Substitutions in a nanobody against a TY-Chap N-terminal domain-containing protein

The target is a TY-Chap N-terminal domain-containing protein from Gordonia.

Target sequence, numbered sequentially: MTTEAYDDDFDGYDDQIAESWREFTADLAARLGDLRFGSFEFIDLAHPVGNREQLLIAFRANRAGRVRATVPKRALVGTRQPDWSQTQRTFEALDWRYLSRKDEYIREFGRRQLYQAAVQSITLLRGQWGVTHPSFLTLTDPISTVHPFSLTG

Starting nanobody, also numbered sequentially: QVQLQESGGGLVQAGGSLKLSCTASGLTSRVFSLGWFRQIARKKREFVASISLIGGSTNYLDSVKGRFIISRDDAKNTLYLQMNSLKPEDTAVYYCAASDGLGAIRSESQVDYWGQGTQVTVSS

Modelled complex:
Amino acid sequence: MTTEAYDDDFDGYDDQIAESWREFTADLAARLGDLRFGSFEFIDLAHPVGNREQLLIAFRANRAGRVRATVPKRALVGTRQPDWSQTQRTFEALDWRYLSRKDEYIREFGRRQLYQAAVQSITLLRGQWGVTHPSFLTLTDPISTVHPFSLTG
Amino acid sequence: QVQLQESGGGLVQAGGSLKLSCTASGLTSRVFSLGWFRQIARKKREFVASISLIGGSTNYLDSVKGRFIISRDDAKNTLYLQMNSLKPEDTAVYYCAASDGLGAIRSESQVDYWGQGTQVTVSS
Repeated sequence: MTTEAYDDDFDGYDDQIAESWREFTADLAARLGDLRFGSFEFIDLAHPVGNREQLLIAFRANRAGRVRATVPKRALVGTRQPDWSQTQRTFEALDWRYLSRKDEYIREFGRRQLYQAAVQSITLLRGQWGVTHPSFLTLTDPISTVHPFSLTG
Repeated sequence: QVQLQESGGGLVQAGGSLKLSCTASGLTSRVFSLGWFRQIARKKREFVASISLIGGSTNYLDSVKGRFIISRDDAKNTLYLQMNSLKPEDTAVYYCAASDGLGAIRSESQVDYWGQGTQVTVSS
């Protein structure tokens, strides 16, 4: 008896994708809520191709617990957007600003905005980079996998 | 008070090698990109090499590719530049550089912390 498989295939597939993004959003928001001053959270491509930057979005917390989200402009090279003017307008519409000195787009979120930070991140991942499923991404803790030059004074 | 201190500069004959070191102290925040610049007398400081601490990607000035190798020792908070097959045109003051930007350093404007510089002189 295989008739039940067709009843749910399309709905179940779409529901699983939506639930996967909901779960990823909730996981990211929780990680941002736990982010301490001096620590970072990264969203990377799991399998970058060519010379594309693996890092897509980074988050750091200040001493008051506000979170800065950062997208390096190099991560946007080769995206599906038609030109840099459109990319700029996309980020500005989400209240991000461009830091020309660092060549980065940034936005800061207060402690009560961390779910919003996660939602905006997913909006960019899906819309700007065309990520169709969270399995193409990894959430990394750079303390356990990266050894940055870091000193306290 | 942030300090980057270079060492290892000196006088060397063309075709020789030097290894520069840069040790960091007093940083109050984490940096994610390190690099080397050089300044030939009375000219603009030019990019030589950088390493991104996230992903480990490296970048080199075209004229030094294959001759210079940037590396680091995180346990010692030390950045290195191995310079091989040195040429008289490599003569310059070499500066260590650090940035809190997530992308690799490629220009002076991206640098947050500079060292004092170390002289490298390559005789013909």

Structures and outcomes alike are computed, not measured: whether a design counts as a stronger or weaker binder rests on how its interface scores in a predicted structure.

The first design makes one substitution in CDR3, D100N. In the baseline, the binder's Asp100 forms a salt bridge with the target's Lys102, and its backbone hydrogen-bonds to the target's Arg60. With asparagine there, the modelled interaction gets weaker, and the baseline stays as it was. The prediction no longer places residue 100 dependably. Asparagine is close to aspartate in size but carries no charge, so the likely loss is the attraction to a basic patch of the target.

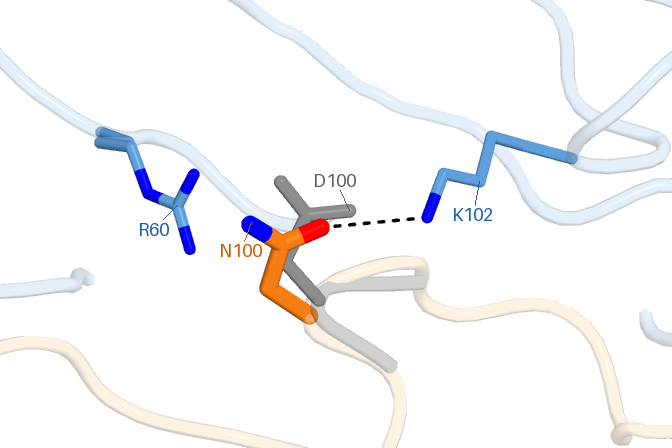
Close-up of D100N, with the old side chain in gray, the new one in orange and the target's residues, Arg60 and Lys102, in blue. Each close-up shows one of several predicted models, with close polar atoms joined by dashes; the discussion ignores those that don't recur across predictions.

The second design changes two CDR1 residues, T28L and F32Q. Thr28 has no lasting contact with the target, while Phe32 lies against the target's Phe40, Phe42 and Arg60. The modelled interaction gets weaker again, and neither substitution is kept. Neither new side chain settles into a reliable position. A plausible reason is that glutamine, polar and not aromatic, is a poor replacement for phenylalanine beside two target phenylalanines, though the pair was tested only together.

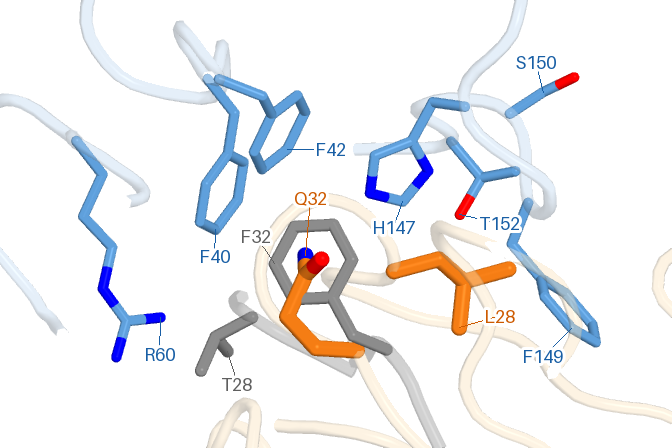
Close-up of T28L and F32Q, with target residues including Phe40, Phe42, Arg60 and Phe149.

Next come R30K in CDR1 and I54V in CDR2. The binder's Arg30 makes only a slight contact with the target's Phe149, and Ile54 sits against the target's Phe42. The modelled interaction is essentially unchanged, so the baseline is retained. Lys30 now lightly meets the target's Arg60, and Val54 rests on Leu55 instead of Phe42. Both substitutions are conservative, one keeping a positive charge and the other a branched nonpolar side chain, which may be why so little changes.

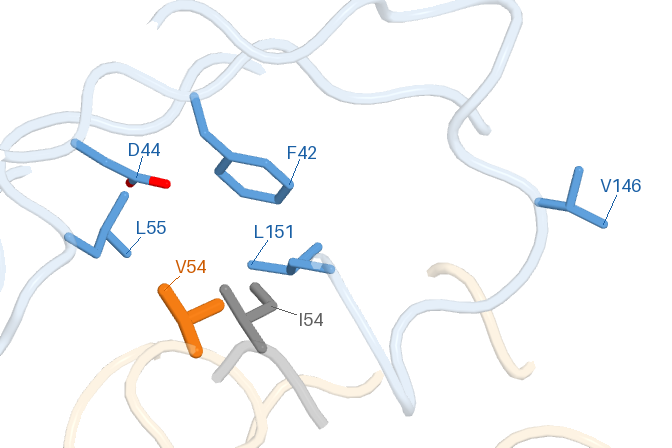
Close-up of I54V, with the target's Phe42, Asp44, Leu55, Val146 and Leu151.

The fourth design combines S29E in CDR1 with G55R in CDR2. Ser29 only grazes the target's Leu151, and Gly55, having no side chain, makes no lasting contact. Here the modelled interaction gets stronger, and both substitutions are carried forward into a new baseline. Glu29 touches Leu151 as lightly as serine did. Arg55 forms a salt bridge with the target's Asp44 and lies along Leu55, while the side chain of the binder's Asn77 gains a hydrogen bond to the backbone of Ser150. The new charge pair is a likely contributor, but this design alone cannot divide the credit.

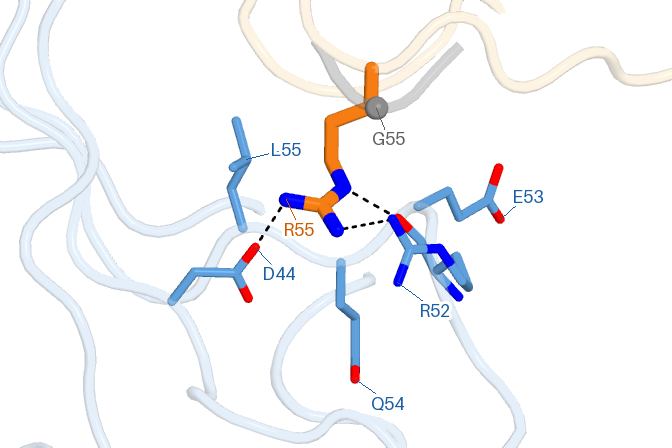
Close-up of G55R, with the target's Asp44, Arg52, Glu53, Gln54 and Leu55.

On this baseline, L27F in CDR1 is paired with L53I in CDR2. Leu27 lightly meets the target's Leu151 and Thr152; Leu53 is in fuller contact with Pro148 and Phe149. The modelled interaction holds level, and the baseline does not change. Phe27 has no lasting contact, Ile53 keeps only a light touch on Pro148 and Phe149, and Asn77 loses its hydrogen bond to Ser150. These contacts would suggest a loss, so they do not explain the result.

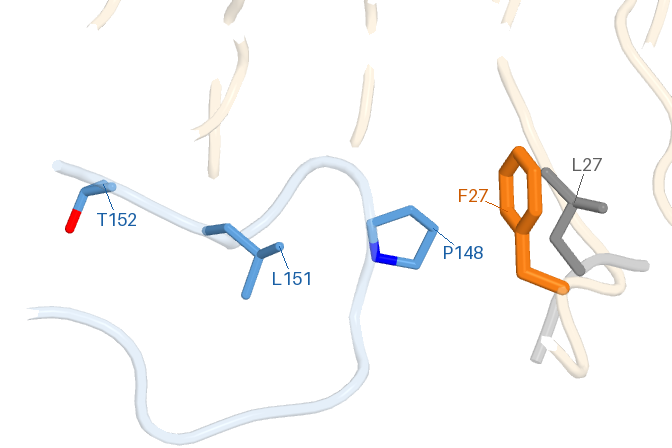
Close-up of L27F, with the target's Pro148, Leu151 and Thr152.

Two neighbors in CDR3 change in the following design, G101V and L102I. Gly101 is only lightly in contact with the target's Lys102 and Glu104. Leu102 reaches Phe40, Ala58 and Thr70, and its backbone hydrogen-bonds to Glu104. The modelled interaction gets much stronger, and both substitutions join the baseline. Val101 now lies firmly against the target's Lys102. Ile102 keeps Ala58, Thr70 and the backbone bond but gives up Phe40. Nearby, the side chain of the binder's Gln110 gains a hydrogen bond to the backbone of Lys102, while Asn77 loses its bond to Ser150. Valine offers a side chain where glycine had none, which probably helps, although the two substitutions were never separated.

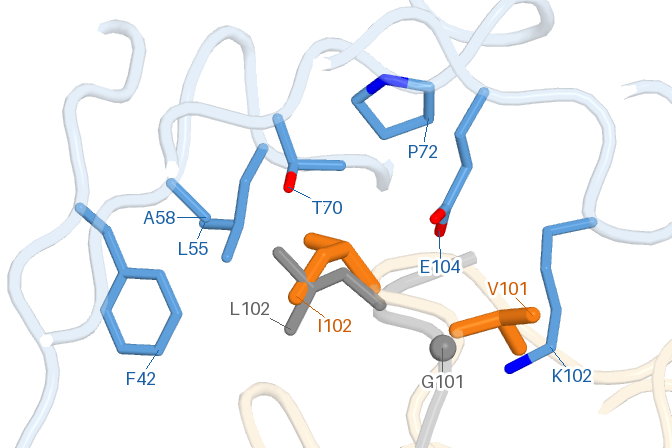
Close-up of G101V and L102I, with target residues including Ala58, Thr70, Lys102 and Glu104.

Further along CDR3, R106F and S109Y are tried together. Arg106 forms a salt bridge with the target's Glu53 and lies against Arg74, a neighbor of like charge. Ser109 bonds to the target's Arg101 through its backbone, and its side chain bonds to the backbone of that same residue. The modelled interaction stays about the same, and the substitutions are not adopted. Phe106 still rests on Arg74 but has no salt bridge, and Tyr109 keeps only the backbone bond. New backbone hydrogen bonds, from the binder's Gly103 to Glu104 and from Gln110 to Lys102, may offset those losses.

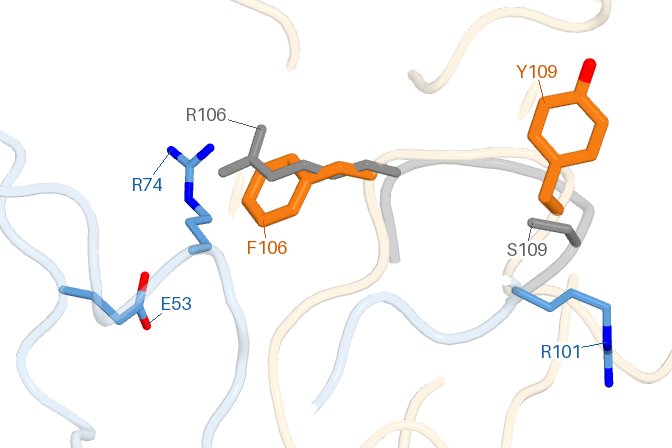
Close-up of R106F and S109Y, with the target's Glu53, Arg74 and Arg101.

Two adjacent CDR2 residues both become valine in the next design, I54V and R55V. Ile54 sits against the target's Phe42; Arg55 pairs with Asp44 and lies along Leu55. The modelled interaction gets weaker, and the baseline keeps its isoleucine and arginine. Val54 contacts both Phe40 and Phe42, and Val55 still meets Leu55, but the salt bridge to Asp44 is gone. Since the nonpolar contacts largely survive, the missing charge pair is the likelier cause.

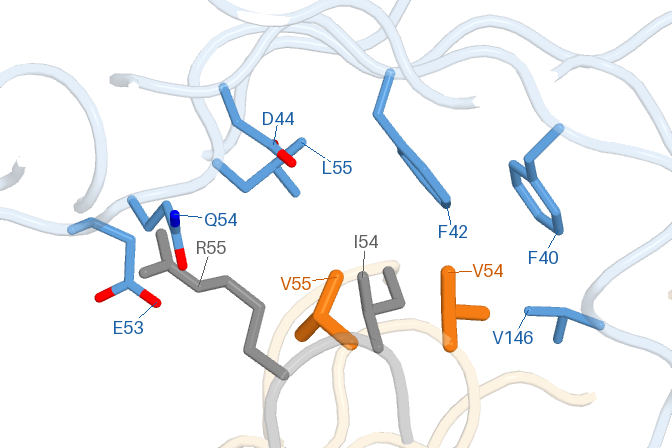
Close-up of I54V and R55V, with target residues including Phe40, Phe42, Asp44 and Leu55.

Position 100 is now revisited with D100K. In the current baseline, Asp100 forms salt bridges with both Arg60 and Lys102 of the target. The modelled interaction gets much weaker, and aspartate stays. Lys100 has just a slight contact with the target's Lys102, and a new hydrogen bond from the binder's Arg30 to Thr145 does not make up the difference. The substitution sets a positive charge among positive charges, so repulsion probably replaces attraction.

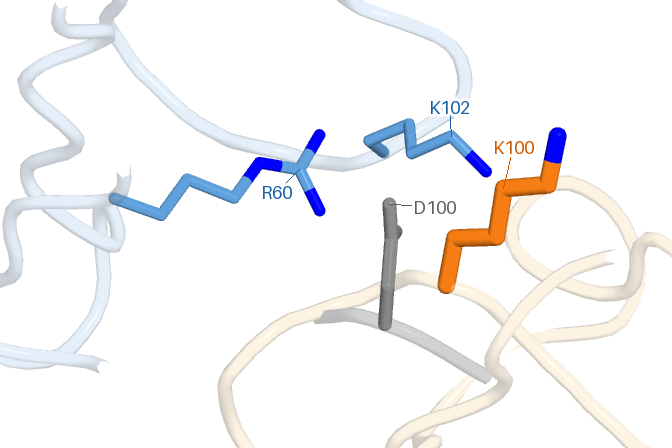
Close-up of D100K, with the target's Arg60 and Lys102.

D100W is then combined with D112W, also in CDR3. Asp100 pairs with the target's Arg60 and Lys102, and Asp112 with Arg101 and Lys102. The modelled interaction gets much weaker, leaving the baseline in place. Neither tryptophan is positioned with any confidence. Two negative charges facing a basic patch have been exchanged for large neutral rings, which probably accounts for the drop, though the share due to each position is unknown.

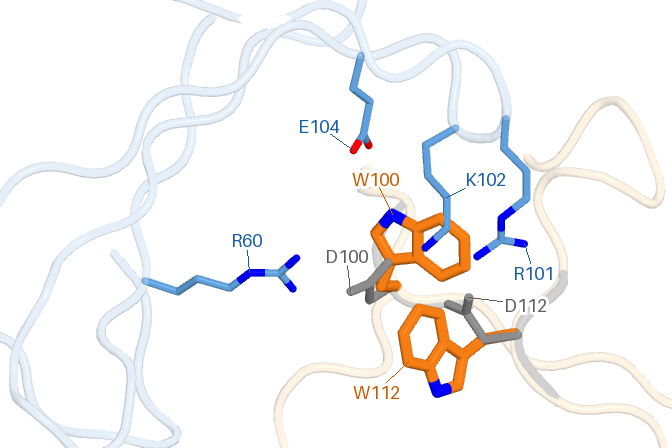
Close-up of D100W and D112W, laid onto the earlier design's pose, with the target's Arg60, Arg101, Lys102 and Glu104.

A single CDR3 substitution follows, G103L. Gly103 makes only slight contact with the target's Pro72. The modelled interaction gets much stronger, and leucine enters the baseline. Leu103 reaches Glu53, Leu55, Pro72 and Arg74, and Asn77 regains its side-chain bond to the backbone of Ser150. The binder's Arg106 loses its salt bridge with Glu53, evidently an affordable cost. The simplest inference is that a medium-sized nonpolar side chain fills space that glycine left empty.

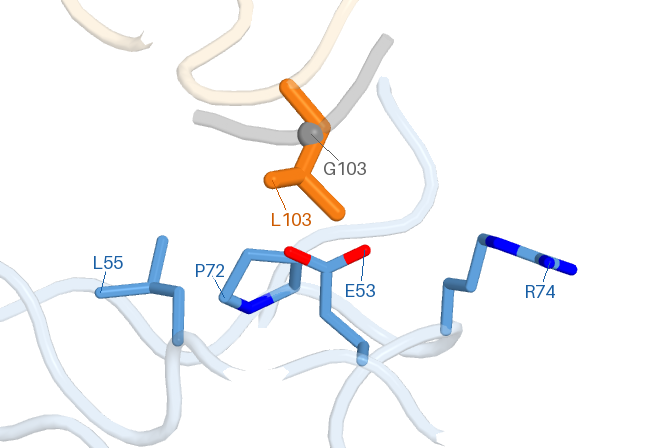
Close-up of G103L, with the target's Glu53, Leu55, Pro72 and Arg74.

The same position is changed again in a design pairing F32Y with L103W. Phe32 lies against the target's Phe40 and Arg60, and Leu103 has the four contacts just described. The modelled interaction gets weaker, so phenylalanine and leucine remain. Tyr32 keeps both of its partners. Trp103 contacts Leu55, Ile57, Ala58, Thr70 and Pro72, and its side chain bonds to the backbone of Leu55. Meanwhile the binder's Val101 loses its contacts with Lys102 and Glu104, and Ile102 loses Thr70. Tryptophan's bulk may push these neighbors aside.

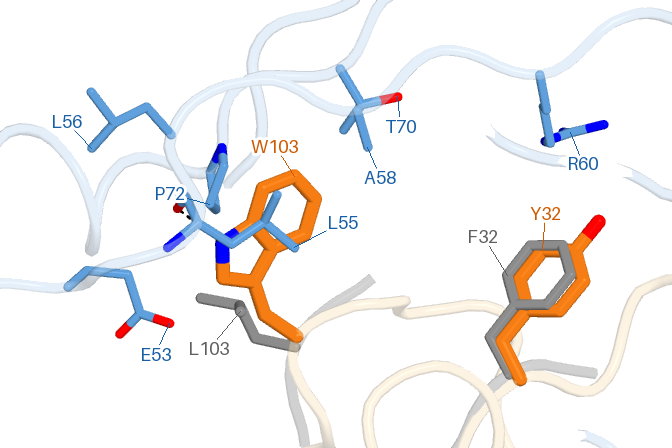
Close-up of F32Y and L103W, with target residues including Leu55, Ala58, Arg60, Thr70 and Pro72.

At the start of CDR3, S99Y replaces a small residue that just touches the target's Lys102. The modelled interaction gets much weaker, and serine is kept. Tyr99 has no lasting contact of its own, and the binder's Arg55 and Val101 lose their contacts with Leu55 and Glu104, respectively. Several new hydrogen bonds appear elsewhere, so the contacts alone do not account for so large a drop. Tyrosine's size, disturbing the loop around it, is one possibility.

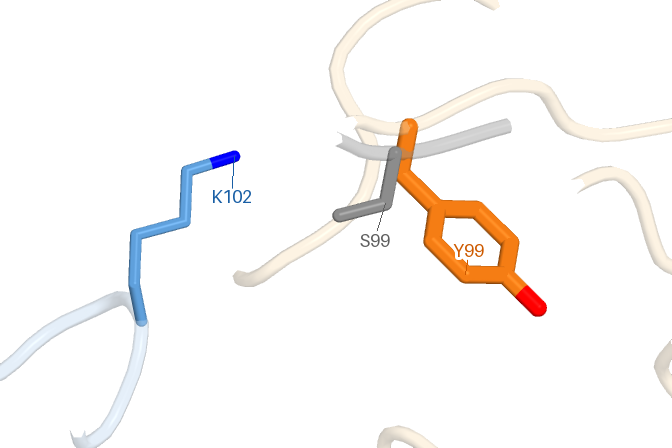
Close-up of S99Y, with the target's Lys102.

E29D in CDR1 and I54R in CDR2 are introduced together. The backbone of Glu29 hydrogen-bonds to the target's Arg60, and Ile54 sits against Phe40 and Phe42. The modelled interaction gets weaker, and the baseline is unaltered. Asp29 moves against the target's Phe37. Arg54 gains a salt bridge with Asp44 and a hydrogen bond to Thr140, yet it keeps only Phe42 of the two phenylalanines, and neighboring Arg55 loses its contacts with Phe42 and Leu55. A charged side chain probably suits this aromatic surface less well than isoleucine.

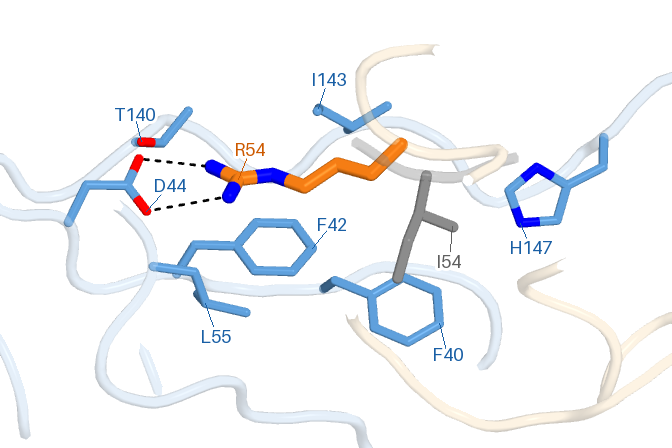
Close-up of I54R, with target residues including Phe40, Phe42, Asp44 and Thr140.

T28I in CDR1 is tested alongside S109D in CDR3. Thr28 lightly touches the target's Leu151, while Ser109 makes its backbone and side-chain bonds to Arg101. The modelled interaction is much as before, and neither substitution is taken up. Ile28 gains contacts with Phe149 and Leu151 and a backbone bond to His147. Asp109 keeps its backbone bond to Arg101 but not the side-chain one, and the binder's Val111 loses its own backbone bond to Arg101. Gains in CDR1 may be balanced by losses in CDR3.

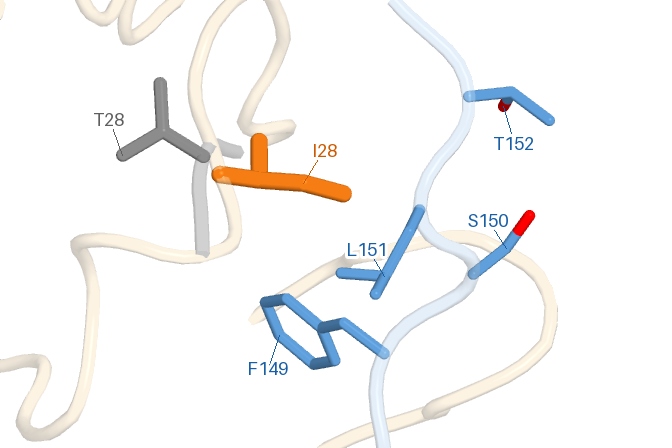
Close-up of T28I, with the target's Phe149, Ser150, Leu151 and Thr152.

E29N changes position 29 by itself. Glu29 meets the target through its backbone bond to Arg60. The modelled interaction shows no real change, and glutamate stays in the baseline. Asn29 lies against the target's Phe37 instead, and the bond from Asn77 to Ser150 disappears. The prediction seems not to depend on a negative charge at this position.

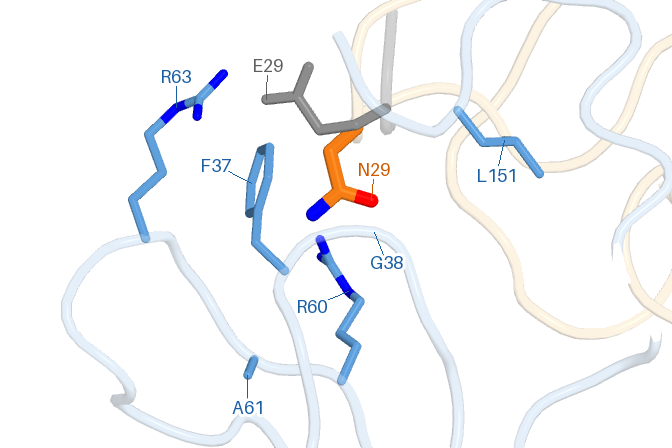
Close-up of E29N, with target residues including Phe37, Arg60, Arg63 and Leu151.

The best design overall is therefore the one carrying S29E, G55R, G101V, L102I and G103L. Its modelled interaction is much stronger than that of the starting nanobody, and its interface is predicted with confidence.

Best design: QVQLQESGGGLVQAGGSLKLSCTASGLTERVFSLGWFRQIARKKREFVASISLIRGSTNYLDSVKGRFIISRDDAKNTLYLQMNSLKPEDTAVYYCAASDVILAIRSESQVDYWGQGTQVTVSS

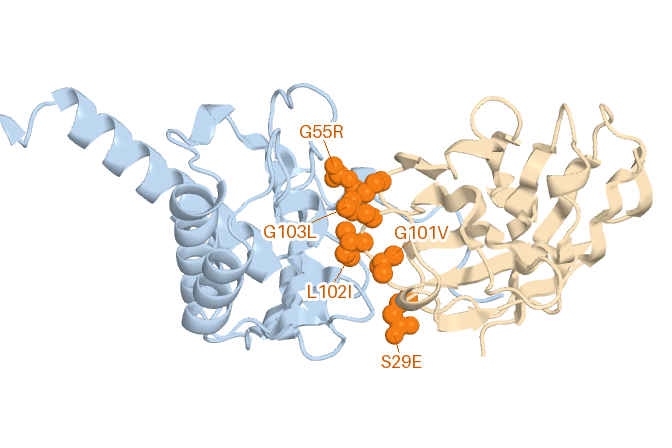
The whole complex, with the target in pale blue, the binder in pale orange and the side chains that differ from the start as orange spheres.

Taken together, the predictions favor a binder that answers this target's charges and fills its nonpolar surface without crowding it. Position 100 calls for a negative charge: asparagine and lysine each weaken the modelled interaction alone, as does tryptophan alongside D112W. Asp112 faces the same basic patch and is probably worth keeping, though it was never tested by itself. At position 55, arginine suits the target's Asp44; it arrived with S29E and was removed with I54V, but the indifference of position 29 to asparagine adds to the case for it.

Position 103 favors leucine over glycine, and probably over tryptophan, which was tried only with F32Y. Valine at 101 and isoleucine at 102 are favored as a pair. Position 54 appears to want a nonpolar side chain: valine is tolerated alongside R30K, whereas arginine came with a weaker prediction, in company with E29D. Phenylalanine at 32 is a sensible choice against Phe40, although both of its replacements were tested with other changes. Position 99 should stay small, since tyrosine there is strongly disfavored. Positions 106 and 109 look more forgiving. The changes to avoid are losing or reversing the negative charge at 100, and adding bulk in CDR3 merely because a larger side chain could reach more of the target.